The starting design is a 69-residue minibinder with three helices, set against a STAS/SEC14 domain-containing protein from Hymenobacter. All structures and binding effects here are computed, not measured, and may be mistaken.

Target sequence: MIPTPPLPLLQLTPRPDLGILMGRWGFQPGPAQLPAAYEELARVGLREKCCFWLQDIRRRTLNDPQTTQWLLTDFFPDMAAQLGARLCVAYLVGPDLHQQIVTGPAFAPIDSYTGQPFVVGFFGDEGEAISWLTAQQEAAHP

Starting binder: SKKLSPEERALFEKNKAQAKALIEAFKNAPPSKATERMLKFLEKASEKGEREGESNPSEYRFLYALLAL

Co-folded model of the target and the binder:
């Protein structure tokens, strides 16, 4: 009998039927692991030519602040440049974090993303995250 | 009008500390228009959280969510 493997750090599932790249994060990586996981996400995103990502981080906790800064100032802008399109990332968060967020499931403050090559949203429900990504797809290709 | 429970206060202080650490990370990053714009947003959110303090701890929750990326 083959033992059940532990959850992978990141399981990527392209959904070409939805135009979305889904990622399921199994646990909170240390700071040394997180950039490599995002680089793997970038490789798959480029291969699939997909700029609409759903990232399930319900099993995640917090990064160090330097990693978040790197994502927002380096990784996401670079990814959008390589894709030639604005990157839209919907993060599916656990109920505790979602309950703590005042801005709502589809919200990203417009001032924080004005002129940015990316936008990030936080959702407590997978269906809402997919609906938001679909709306972003429609706005890009009316 | 409602005071924070001990658990809510601990979370508020944690979120406040995390938000301030994120701001410092951006201040120490190489300058760019993207960094400058994000830093202005973070500072506005942090100032609002400090002004409103216990009455609106949720301002720091958005910044906390950014650390969960």

The binder's first helix rests along the target helix that runs from P65 to T73, and its second reaches target S112 and T114. The third helix and the terminal L69 meet nonpolar target residues, including L62, L97, I101 and F122, while the backbone at this end hydrogen-bonds to target Y38, R60, N63 and T68. Each variant swaps residues in the parent, the best binder so far.

The first swap, F26→N in helix 1, is predicted to be strongly deleterious. Phenylalanine lies against target Q69, L72 and T73, whereas the asparagine variant cannot be placed reliably. A polar amide is probably a poor substitute for nonpolar surface here.

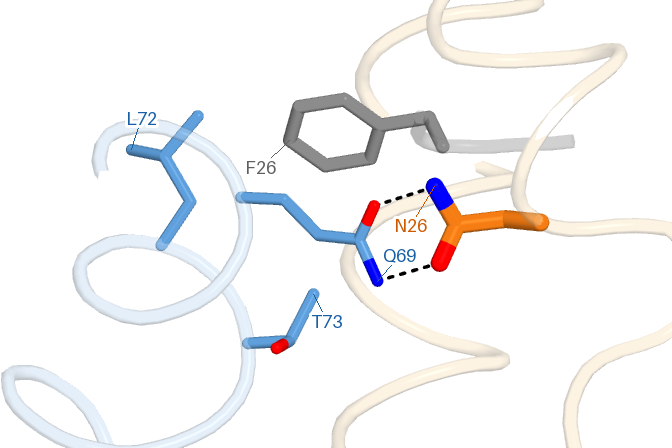
F26→N beside target Q69, L72 and T73, with the old side chain gray, the new one orange and target residues blue. Each close-up shows one of several predicted models, with close polar atoms joined by dashes; the description keeps to bonds found in a majority of the models.

L67→M, in helix 3, is predicted to be neutral, so the parent stays. Methionine keeps leucine's packing on target L62 and P65 and adds D64 and T68, but some hydrogen bonding to target N63 disappears. The gains and losses may cancel.

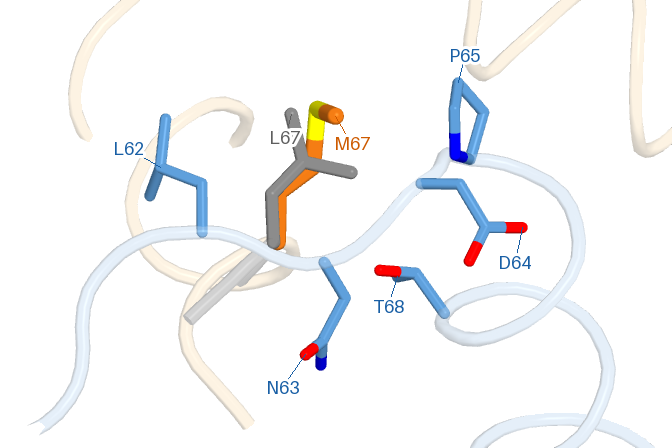
L67→M with target L62, N63, D64, P65 and T68.

With L67→A at the same position, the modelled interaction gets weaker. No dependable bound arrangement emerges. A methyl group is probably too short to cover target L62 and P65, as both leucine and methionine do.

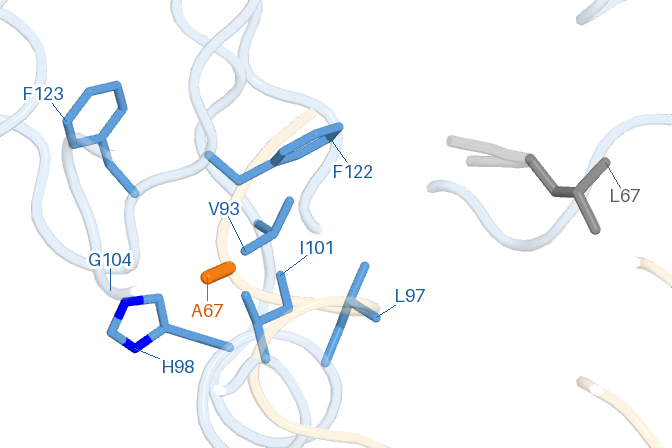
L67→A, overlaid on the parent's pose, with target residues including L97, I101 and F122.

The variant with L22→I in helix 1 is expected to be a much stronger binder, and it becomes the parent. Leucine touches target P65 and T68, isoleucine only P65, and the backbone of binder L69 trades a hydrogen bond to target Y38 for one to N63. These contacts do not readily explain the gain, though branching closer to the backbone may adjust how the helix sits.

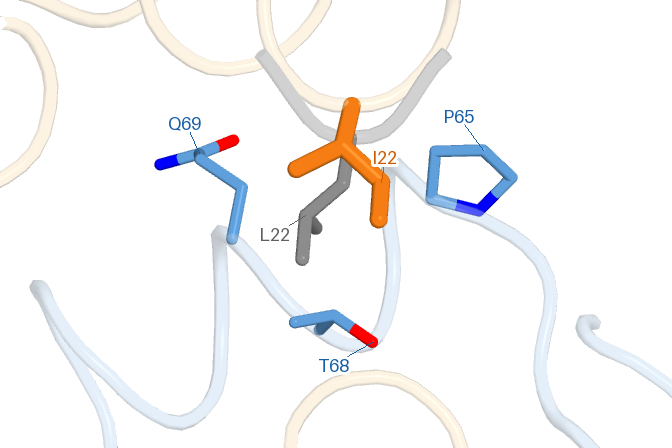
L22→I near target P65, T68 and Q69.

For R61→A in helix 3, the predicted effect is positive, and the swap is kept. In the parent, arginine leans on target Q100 and V102, while alanine only grazes Q100, I101 and G104. A long, charged side chain is costly to immobilize and to take out of water, perhaps more than its contacts with this uncharged loop repay.

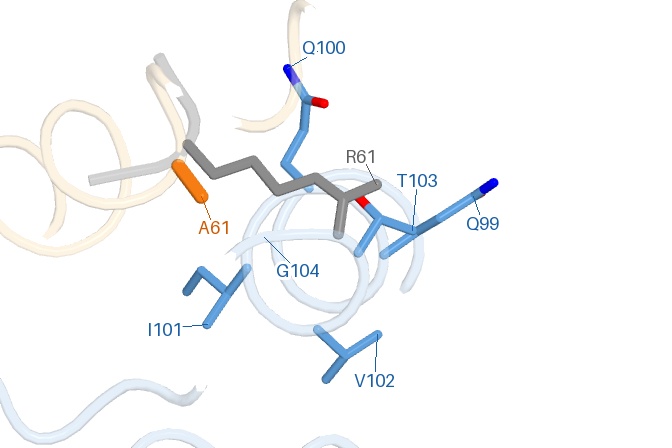
R61→A along target residues Q99 to G104.

E59→V, also in helix 3, makes the modelled interaction much weaker. Glutamate just brushes target P105, and valine finds no lasting partner. Other contacts appear, but binder I22 loses target P65. The cause may be indirect, since valine suits an exposed helical position less well than glutamate.

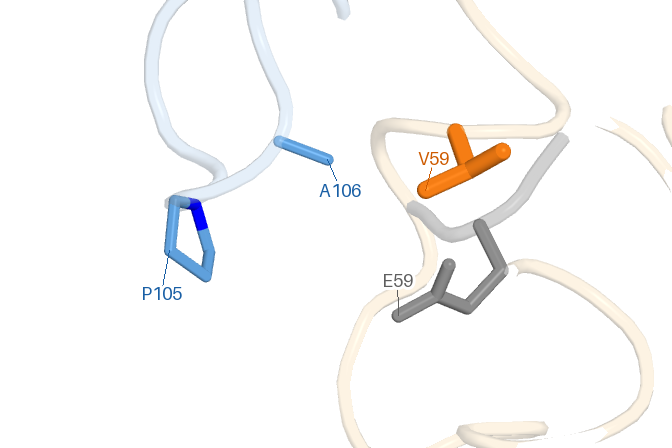
E59→V near target P105 and A106.

In helix 2, M38→Q has a large negative predicted effect. Methionine makes only faint contact with target L72, whereas glutamine packs against it and hydrogen-bonds to target Q116. However, binder I22 and Y64 lose target P65 and Q100, respectively. A new hydrogen bond need not pay for placing a polar group in nonpolar surroundings.

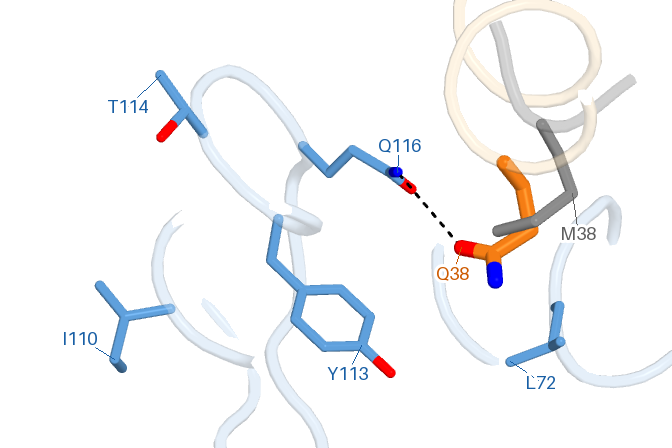
M38→Q with target L72, I110, Y113, T114 and Q116.

F41→P, further along helix 2, is predicted to be highly deleterious. The parent's phenylalanine rests on target P109, while proline meets S112, and binder I22 again loses target P65. Proline lacks the backbone NH that a helix uses for hydrogen bonding, so distortion probably compounds the loss of the aromatic ring.

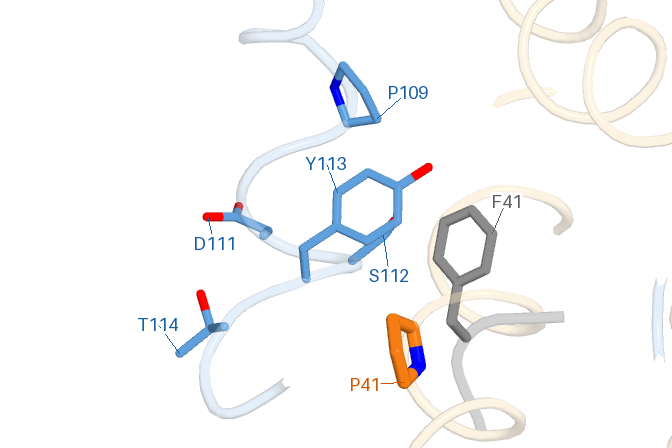
F41→P beside target P109 and D111 to T114.

A21→E in helix 1 gives what is expected to be a far weaker binder. Both side chains touch target P65, and binder L67 gains contact with it too, so the contacts leave the drop unexplained. One possibility is the cost of holding a carboxylate against a nonpolar proline ring.

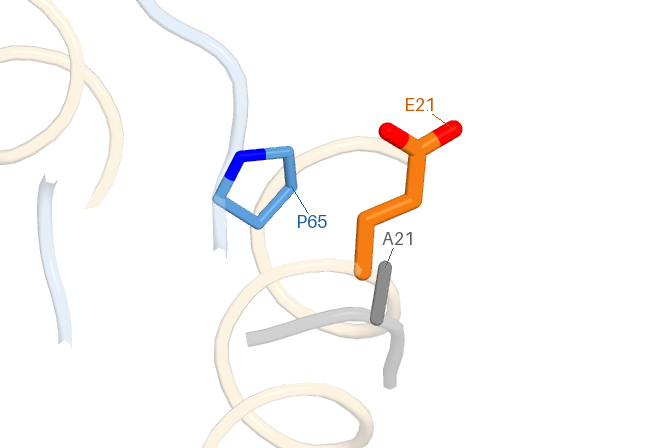
A21→E next to target P65.

The next variant pairs Q18→A with F26→V, both in helix 1, and the modelled interaction gets stronger. Both swaps pass into the parent. Alanine gives up glutamine's marginal contact with target P65, while valine keeps target Q69 and T73 but no longer reaches L72. Binder L11 and A34 gain target Q100 and P77, respectively, and the backbone of binder R37 bonds to target Q116, while binder I22, A25 and L69 shed some packing. The binder seems to settle a little differently, but neither swap can be credited alone.

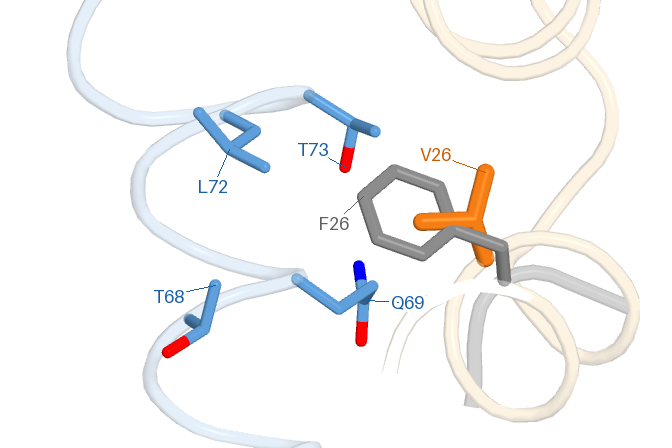
F26→V with target T68, Q69, L72 and T73.

Y64→M in helix 3 is predicted to be beneficial and is carried forward. Like tyrosine, methionine lies against target L62 and L97, and it also reaches Q100, while binder L69 picks up target F76. A flexible nonpolar chain may fit these leucines better than a rigid ring does.

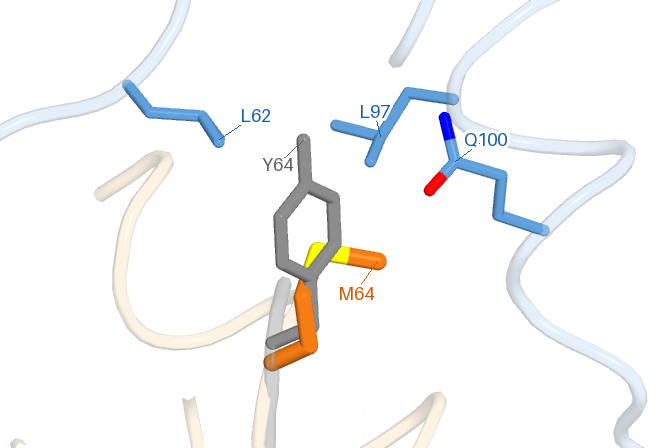
Y64→M among target L62, L97 and Q100.

The predicted effect of A25→G, in helix 1, is strongly negative. Alanine's methyl group fits against target P65 and Q69, but glycine scarcely reaches Q69. Binder A34 and M64 also lose target P77 and L97, respectively. Glycine probably both leaves a gap and loosens the helix.

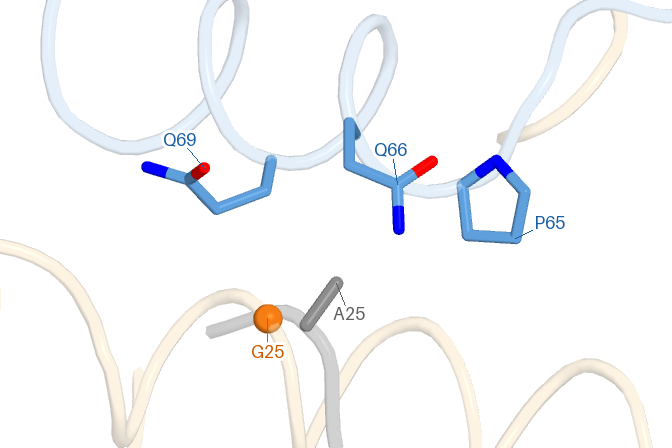
A25→G facing target P65, Q66 and Q69.

With A65→F in helix 3, the variant is expected to be a weaker binder. The ring keeps alanine's contacts with target I101 and F122 and adds L97 and A106, while binder L69 exchanges target F76 for L71. Despite touching more of the target, the extra bulk may disturb a close fit.

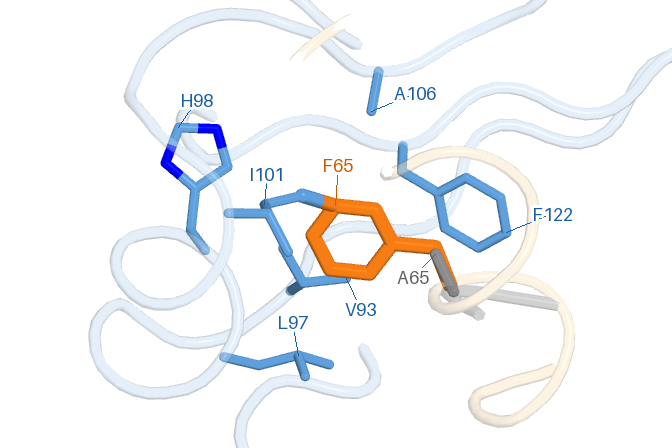
A65→F among target residues including L97, I101, A106 and F122.

Combining M38→F in helix 2 with F62→Y in helix 3 makes the modelled interaction far weaker. In this parent, M38 packs against target L72, T73 and F118, and phenylalanine trades T73 for Y113. Binder F62 touches target Y113 and F122, whereas tyrosine meets F107, P109 and F122 and hydrogen-bonds to Y113 and the backbone of V120. Crowding or burial of the hydroxyl could be responsible, and this variant cannot separate the two swaps.

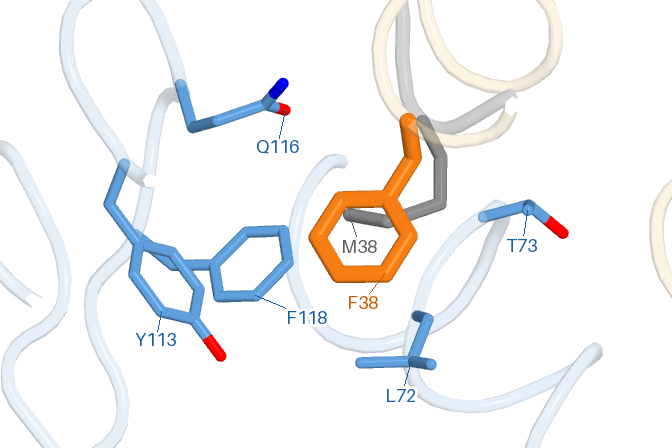
M38→F with target L72, T73, Y113, Q116 and F118.

Together, A21→F in helix 1 and A68→V in helix 3 are predicted to be very deleterious. Phenylalanine still touches target P65. Valine preserves the backbone hydrogen bond to target R60 and adds contacts with I57 and L97, as binder M64 loses L97. Valine may be displacing that methionine, although either swap could cause the decline.

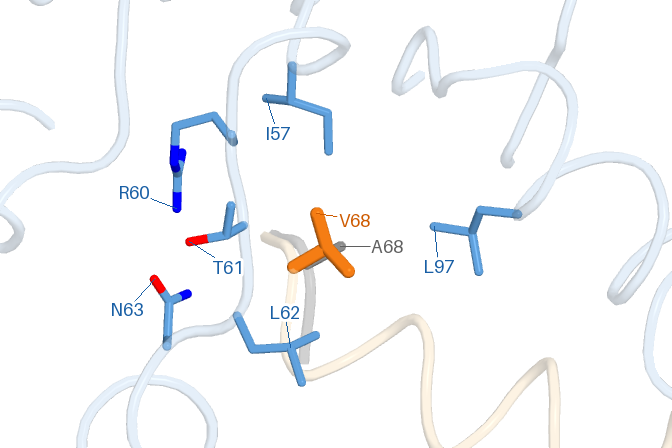
A68→V near target I57, R60 to N63, and L97.

M38→F by itself also has a large negative predicted effect. The helix 2 side chain leaves target L72, T73 and F118 for a different patch at L34, P35 and W70, and binder A34, R37 and F41 lose contacts. The ring apparently does not fit where methionine lies. This swap could account for the earlier pair's result, which leaves the effect of F62→Y unknown.

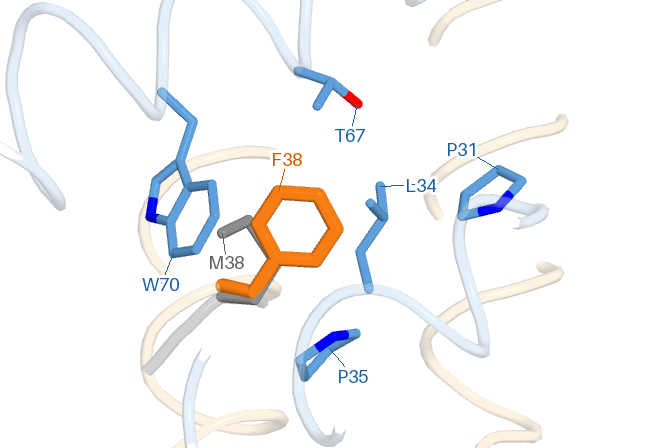
M38→F, with the parent overlaid on the variant's pose, near target P31, L34, P35, T67 and W70.

A68→E, at the end of helix 3, is expected to yield a much weaker binder. The backbone hydrogen bond to target R60 is lost, and the binder sits differently, with glutamate only skimming target P65 and A106. A nearby arginine does not guarantee a salt bridge, and this site may lack room for a larger, charged side chain.

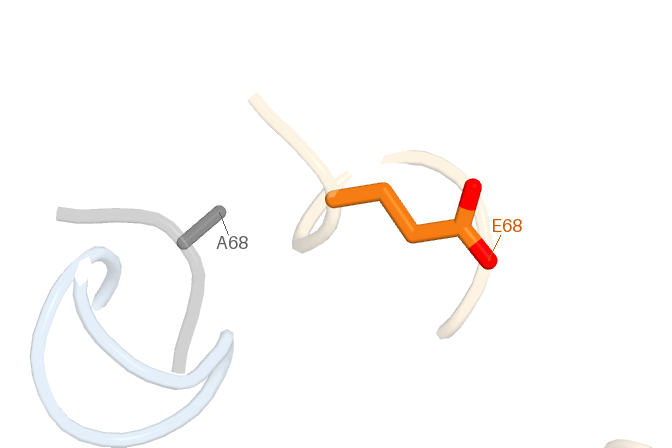
A68→E, with the parent overlaid on the variant's pose and no target residue close enough to draw.

The best design overall carries Q18→A, L22→I, F26→V, R61→A and Y64→M. It is expected to be a far stronger binder than the starting design, and its interface is modelled with confidence.

Final binder: SKKLSPEERALFEKNKAAAKAIIEAVKNAPPSKATERMLKFLEKASEKGEREGESNPSEYAFLMALLAL

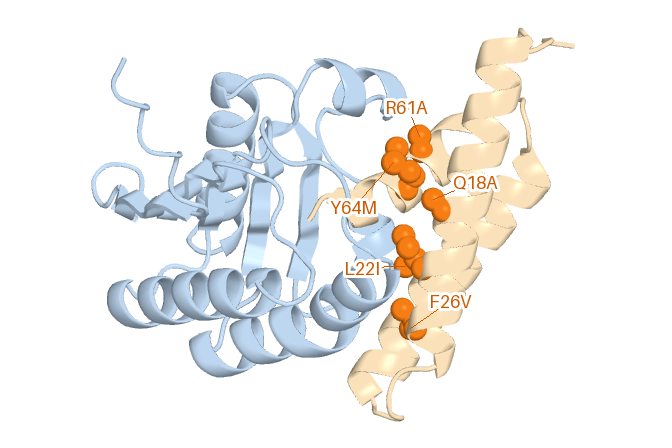
The final complex, with the target pale blue, the binder pale orange and side chains that differ from the start as orange spheres.

Against this target, the predictions favor closely fitted, mostly nonpolar side chains. In helix 1, that means alanine at 21 and 25 and isoleucine at 22, facing target P65, T68 and Q69. Position 26 takes a nonpolar residue against target Q69 and T73, with valine favored when accompanied by A18. In helix 2, they favor flexible methionine at 38, against target L72, T73 and F118, and keeping F41 beside target S112 and Y113.

In helix 3, the preference is for alanine at 61, 65 and 68, methionine at 64, and leucine or methionine at 67. Together with binder F62, L66 and L69, this region covers target L62, L97, I101 and F122, and its backbone hydrogen-bonds to target R60, N63 and T68.

The predictions disfavor polar amides at binder positions 26 and 38, glutamate at 21 and 68, phenylalanine at 38 and 65, and shortening 67 to alanine. They also disfavor the poorer helix formers glycine at 25, proline at 41 and valine at 59. Extra contacts alone do not earn a better prediction, so each side chain is best judged by how it fits with the rest of the interface.